Biochemist: The target is a DUF1877 family protein from Deinococcus: MSALVFAICEARIGESWYEVASFEHGSGRHLLALLDEGMLSGRGWPPESGAGARAGQQDTQAFGATFITAPELAALAHADDDPVTLRAWQAFARVYEDAGAAVRVVIWFL

The starting binder is: MSEAKRARYQAGRRELRARLERRLRREGVSRAELRRRLEDFALEFFVRFHRAPEAEIDRFLEEMRREV

The two are predicted to dock like this:
Amino acid sequence: MSALVFAICEARIGESWYEVASFEHGSGRHLLALLDEGMLSGRGWPPESGAGARAGQQDTQAFGATFITAPELAALAHADDDPVTLRAWQAFARVYEDAGAAVRVVIWFL
Amino acid sequence: MSEAKRARYQAGRRELRARLERRLRREGVSRAELRRRLEDFALEFFVRFHRAPEAEIDRFLEEMRREV
Repeated sequence: MSALVFAICEARIGESWYEVASFEHGSGRHLLALLDEGMLSGRGWPPESGAGARAGQQDTQAFGATFITAPELAALAHADDDPVTLRAWQAFARVYEDAGAAVRVVIWFL
Repeated sequence: MSEAKRARYQAGRRELRARLERRLRREGVSRAELRRRLEDFALEFFVRFHRAPEAEIDRFLEEMRREV
């Protein structure tokens, strides 16, 4: 059994969320385990999102949608024993946070 | 998923993961194998739970209990 993971980084600009990156993760299995242990899996789609996450929401095969904040991403990267990928996501998110934007990552599986 | 379904997901996951972990530790599997088996369980449970019809969740959870 396998699951393809999708992760869209969004930044809030004004009152709207915009996709600022499409993130890659090499192991949906590993990412899911981290999300579960952090109690972050399965939160559903955020109420408003940019085009990439909206496309995911329209996909009838998509499942297990969740979203995590930049602080939650930092906690996941800290807990990850193979952290390079999540540390890269965190570094990207920090750029936008330093500029004053709220950041989140919308995650779902196929 | 709804908040209620999510709570059932997390409760079921934690219960069944704990059962599987106890069994694997008694079997003496390596730490690396334990991690792999628990990750495999998490993915299988996640996929099957999310795809189970709402009316069948209790049956699904009982089936998973017998498997671990």

Structural biologist: Every structure and outcome here reflects a computed view of the interface, not a laboratory measurement.

Biochemist: What do the binder mutations R35E and E39H do?

Structural biologist: In the binder's second helix, R35 forms a salt bridge with target D81, and E39 hydrogen-bonds to target H30. The variant is predicted to bind worse, so the start remains the parent sequence. No reliable placement emerges, but glutamate may repel D81.

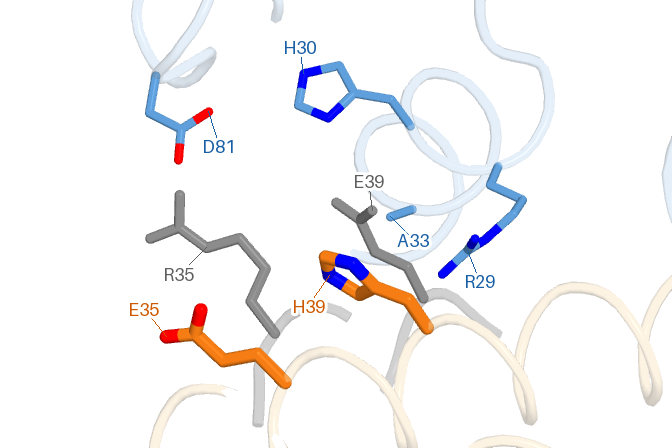
R35E and E39H near target H30 and D81, with old side chains gray, new ones orange and target residues blue. Here and below, any dashes link polar atoms that lie close in one sampled model; the text goes by what most predictions agree on, which may be fewer bonds.

Biochemist: How about R14M with F46D?

Structural biologist: R14, in the first helix, grazes target M39, while F46, in the second, rests against target L32, F63, G64 and F109. The pair is predicted to be very damaging and is dropped. The new geometry is uncertain, but burying a carboxylate in that nonpolar patch is probably costly.

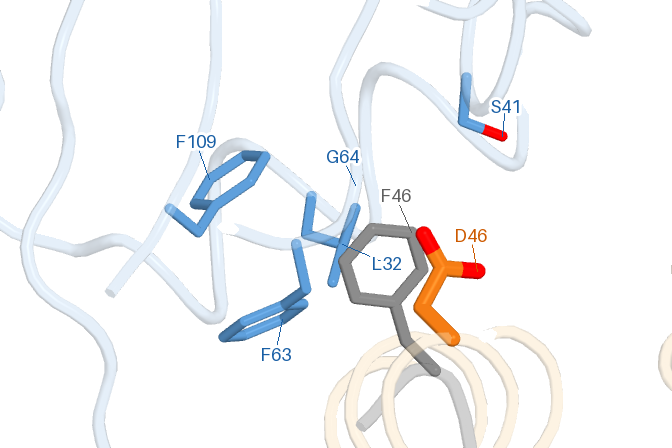
F46D among target L32, F63, G64 and F109.

Biochemist: What happens with R19A and H50W?

Structural biologist: R19, in the first helix, has no lasting target contact; H50, in the second, lies against target F63 and G64. This is a predicted gain, and both mutations enter the parent sequence. W50 keeps those partners and reaches target G42, though binder E39 and L43 lose some contacts. The larger ring plausibly covers these loops better, but its effect isn't separated from R19A.

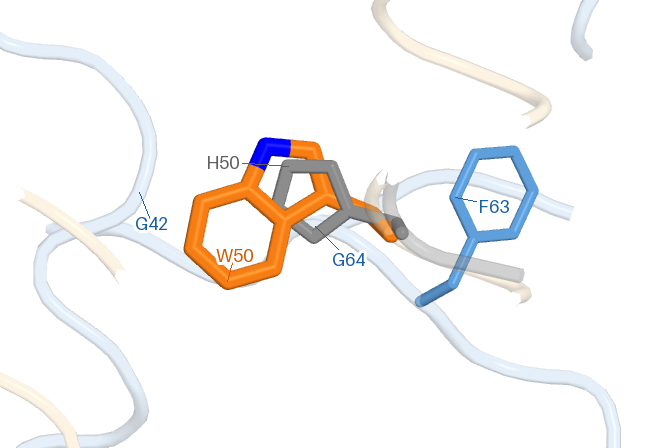
H50W beside target G42, F63 and G64.

Biochemist: And F46L together with W50H?

Structural biologist: Both rings touch target F63 and G64, with F46 also meeting target L32 and F109, and W50 target G42. The variant is a large predicted loss and is set aside. It has no dependable binding geometry; shrinking neighboring aromatics together may remove too much packing surface.

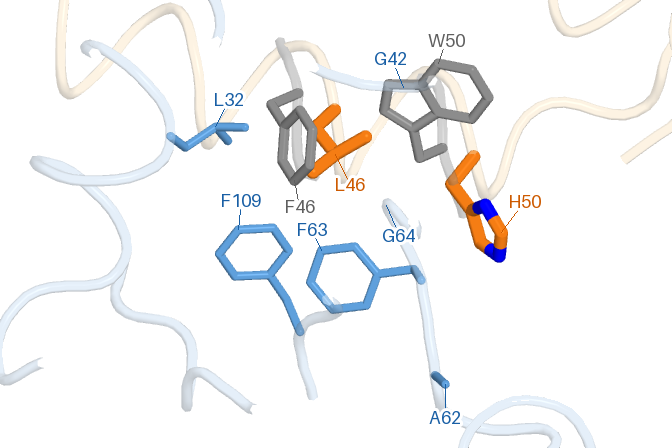
F46L and W50H near target L32, G42, F63 and F109.

Biochemist: What does L43F do?

Structural biologist: In the current parent sequence, L43 in the second helix leans on target M1. The mutation is predicted to improve binding and is kept. F43 contacts target M1, S2, A3, R29 and L32, so the broader ring seems to bridge the target's N-terminus and the nearby helix.

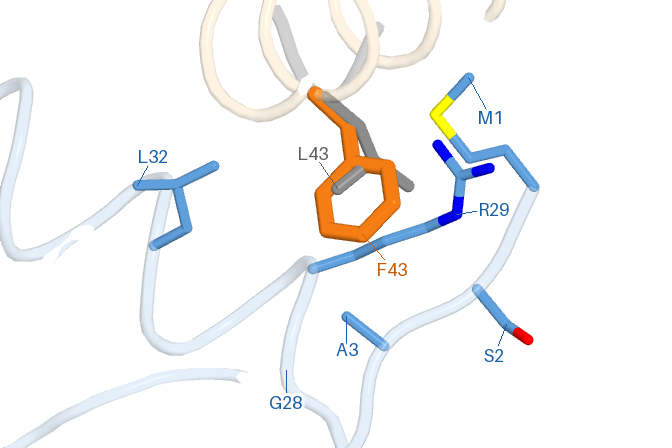
L43F among target M1, S2, A3, R29 and L32.

Biochemist: What about F46L alone?

Structural biologist: F46 still sits against target L32, F63, G64 and F109. This variant is predicted to bind much worse, so F46 stays. Leucine loses F63 and the binder shifts: its R6 gives up hydrogen bonds to the backbone of target M39 and S41, while its Y9 and Q10 bond to S41. In this sequence, the ring apparently helps set the binder's orientation.

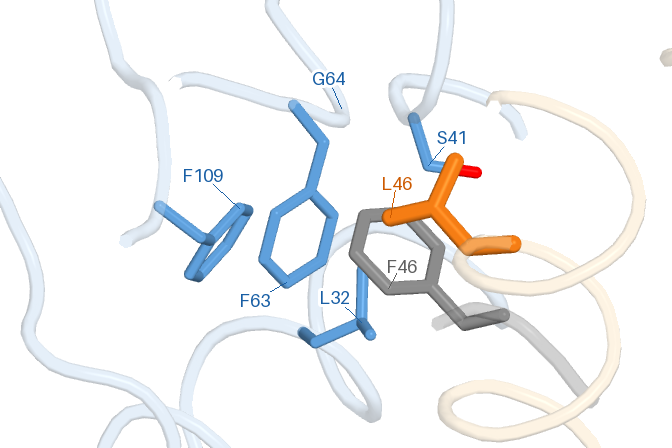
F46L beside target L32, S41, F63 and F109.

Biochemist: How do D40S and F43N fare?

Structural biologist: D40, in the second helix, pairs with target R29, and F43 spans target M1, S2, A3, R29 and L32. The mutations are predicted to destabilize the complex greatly, and neither is retained. S40 only brushes R29, and N43 keeps just M1 and R29. Losing the salt bridge and losing nonpolar bulk could both contribute.

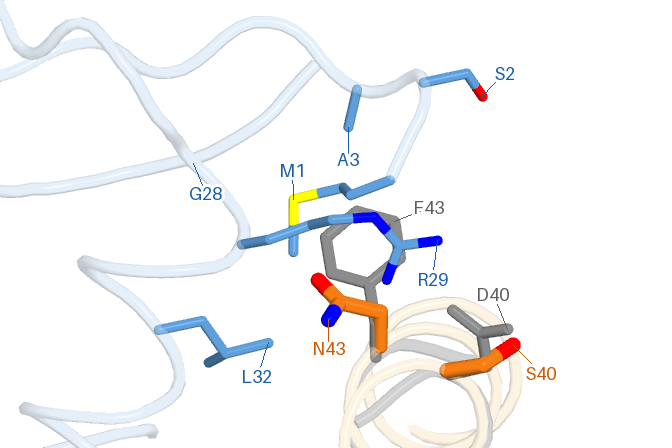
D40S and F43N near target M1, A3, R29 and L32.

Biochemist: And A52V?

Structural biologist: A52 lies in the loop after the second helix, without a persistent target contact. Valine is predicted to impair binding, so alanine stays. V52 makes no steady contact either, but binder E44, W50 and R51 lose their contacts with target M1, G42 and F63, respectively. A branched side chain might disturb the loop, though no direct contact explains the result.

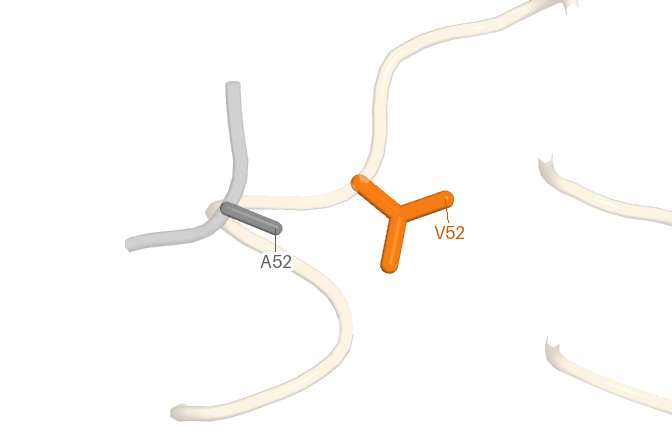
A52V, with no target residue near enough to draw.

Biochemist: What comes of Q10F with R51Y?

Structural biologist: Q10, in the first helix, touches target M39, and R51, ending the second, touches target F63. The pair is predicted to be advantageous and joins the parent sequence. F10 lies against target D36 and M39, Y51 retains F63, and binder M1 gains a backbone hydrogen bond to target G42. Some packing is lost, including binder F46 against F63. Either new ring could offer its nonpolar neighbor a better surface.

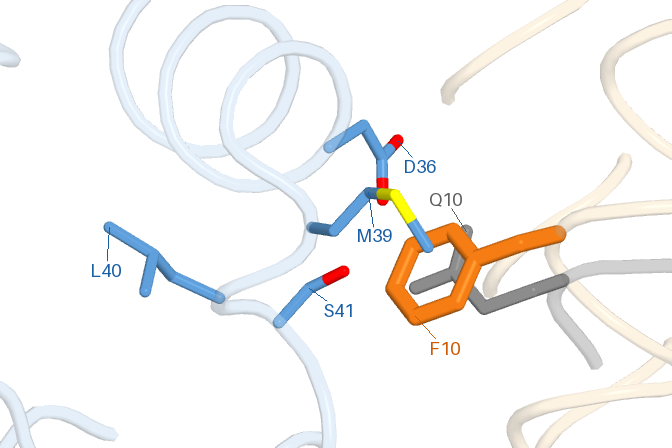
Q10F beside target D36, M39, L40 and S41.

Biochemist: What about Y51H?

Structural biologist: Y51 rests on target F63. Histidine is predicted to be tolerated, with no clear change, and the parent sequence keeps tyrosine. H51 meets F63 too, suggesting that either ring can supply this contact.

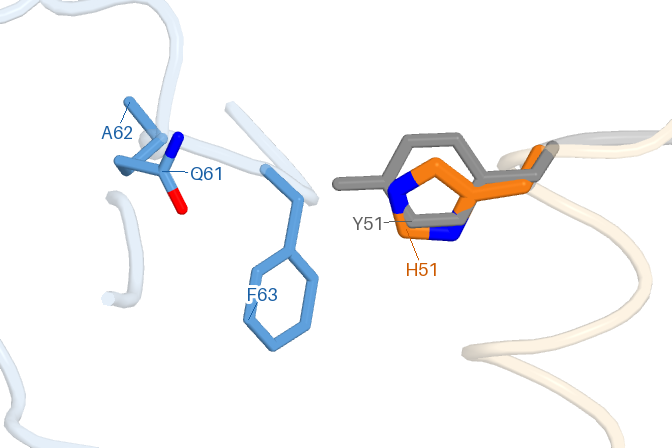
Y51H near target Q61, A62 and F63.

Biochemist: What happens with F10N and R13Y?

Structural biologist: F10 covers target D36 and M39, while R13, a helical turn along, forms salt bridges with target D36 and E37. The variant is a large predicted loss and is discarded. N10 touches only M39. Y13 lies against both acids and hydrogen-bonds to E37, but cannot offset their charge. Binder R17 picks up a salt bridge to E37, apparently too little to compensate for the combined changes.

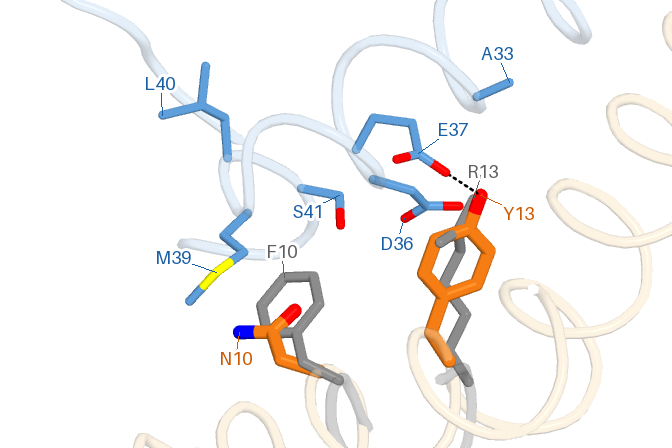
F10N and R13Y near target D36, E37 and M39.

Biochemist: And F43H with F46Y?

Structural biologist: Here F43 contacts target A3, R29 and L32, and F46 contacts target L32, G42 and G64. Binding is predicted to be much worse, so both phenylalanines stay. H43 holds only R29. Y46 keeps its partners and adds target F63, but binder W50 loses G42 and binder Y51 loses F63. The smaller, more polar histidine may fill its site poorly, although the tyrosine hydroxyl could also be responsible.

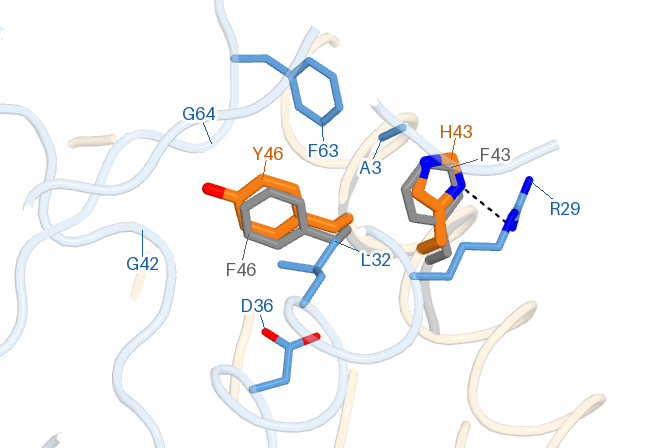
F43H and F46Y among target A3, R29, L32, G42 and F63.

Biochemist: How about R17I with F46L?

Structural biologist: R17, in the first helix, has no stable target partner in this parent sequence; F46 meets target L32, G42 and G64. The pair is predicted to be tolerated, essentially neutral, and isn't adopted. L46 touches target L32, F63, G64 and F109, while binder F43 reaches F109 and binder Y51 hydrogen-bonds to the backbone of target A62. Perhaps F10 and Y51 now steady the binder enough to accommodate leucine, but a contribution from R17I can't be excluded.

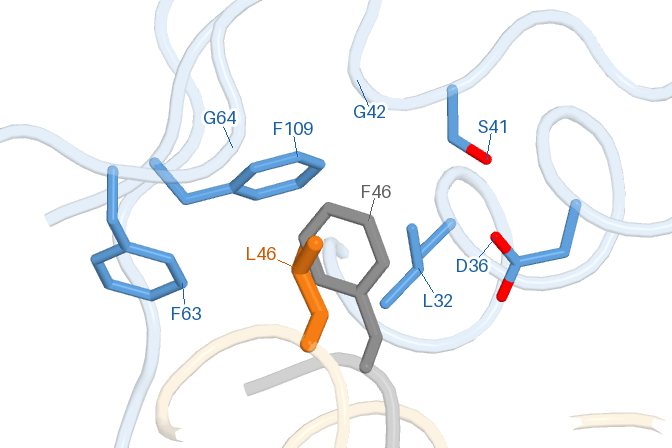
F46L among target L32, G42, F63, G64 and F109.

Biochemist: What does F10Q do by itself?

Structural biologist: F10 lies over target D36 and M39. Restoring glutamine is predicted to be very damaging, so F10 remains. Q10 hardly reaches M39, and binder R6 and W50 both lose their packing against target G42. This isolates position 10, where the ring probably helps seat the wider interface.

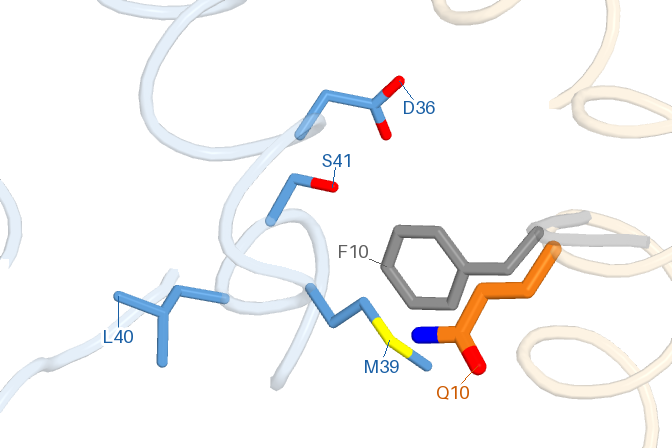
F10Q beside target D36, M39, L40 and S41.

Biochemist: And E39A?

Structural biologist: E39, in the second helix, now only skims target R29, H30 and A33. Alanine is predicted to stabilize the complex and enters the parent sequence. A39 just grazes R29, and binder F46 gains contact with target S41. The contacts explain little; removing a long, charged side chain without a firm partner may let the helix settle.

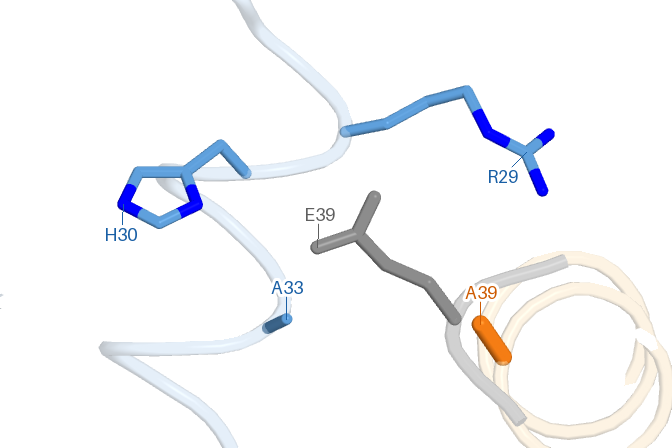
E39A near target R29, H30 and A33.

Biochemist: What about W50R?

Structural biologist: W50 spreads across target G42, F63, G64 and A65. Arginine is predicted to impair binding severely, so tryptophan stays. The binder can't be placed with confidence. A flexible, charged chain is presumably a poor substitute for a broad ring lying against these loops.

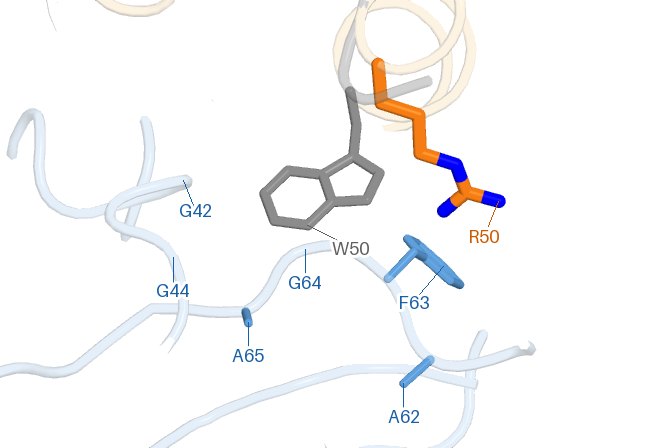
W50R beside target G42, F63, G64 and A65.

Biochemist: And W50R combined with Y51R?

Structural biologist: W50 covers that same patch, and Y51 adjoins target F63. This is also a large predicted loss, leaving the parent sequence unchanged. There is no trustworthy arrangement to inspect, but W50R alone is enough for such a loss, and the second arginine offers no rescue.

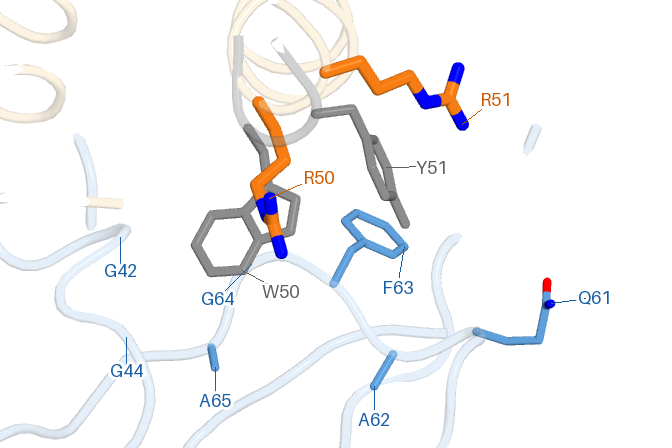
W50R and Y51R near target G42, A62, F63 and G64.

Biochemist: What does F43L do?

Structural biologist: F43 nestles against target M1, A3, R29 and L32. Leucine is predicted to destabilize the complex greatly, so F43 is retained. The new contacts can't be assigned reliably. Since leucine is also nonpolar, the ring's size and shape probably matter beyond hydrophobicity alone.

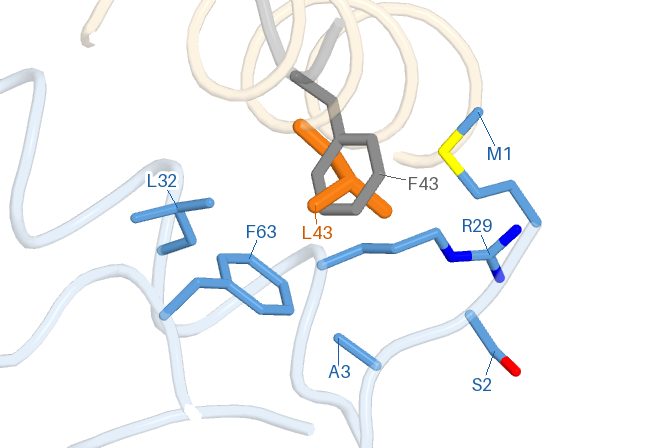
F43L among target M1, A3, R29 and L32.

Biochemist: Which sequence is best overall?

Structural biologist: The one carrying Q10F, R19A, E39A, L43F, H50W and R51Y. It is predicted to bind much better than the start, with a confidently modelled interface: MSEAKRARYFAGRRELRAALERRLRREGVSRAELRRRLADFAFEFFVRFWYAPEAEIDRFLEEMRREV

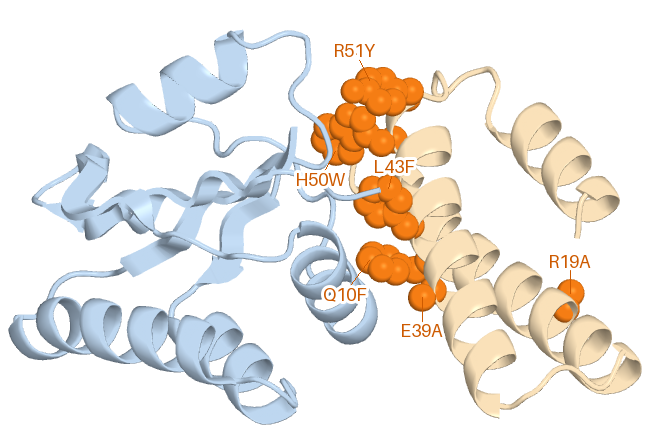
The final complex, with the target pale blue, the binder pale orange and side chains that differ from the start as orange spheres.

Biochemist: So what does this target want from a binder?

Structural biologist: The predictions favor aromatic side chains on both contacting helices. The clearest cases are F10 against target D36 and M39, F43 between the target's N-terminus and its R29 and L32, and W50 across target G42, F63, G64 and A65. Position 46, beside target L32, favors phenylalanine, with leucine tolerated in only one setting. Position 51 accepts tyrosine or histidine against target F63, and position 39 favors alanine over glutamate.

Polar contacts surround these rings: R13 with target D36 and E37, D40 with target R29, Y9 with target D36, and R6 with the backbone of target M39 and S41. None is mutated alone, so their individual value is uncertain. The predictions argue against the smaller or more polar replacements tried at 10 and 43, arginine at 50 and valine at 52. They also disfavor aspartate at 46 and glutamate at 35, though that evidence comes only from paired mutations.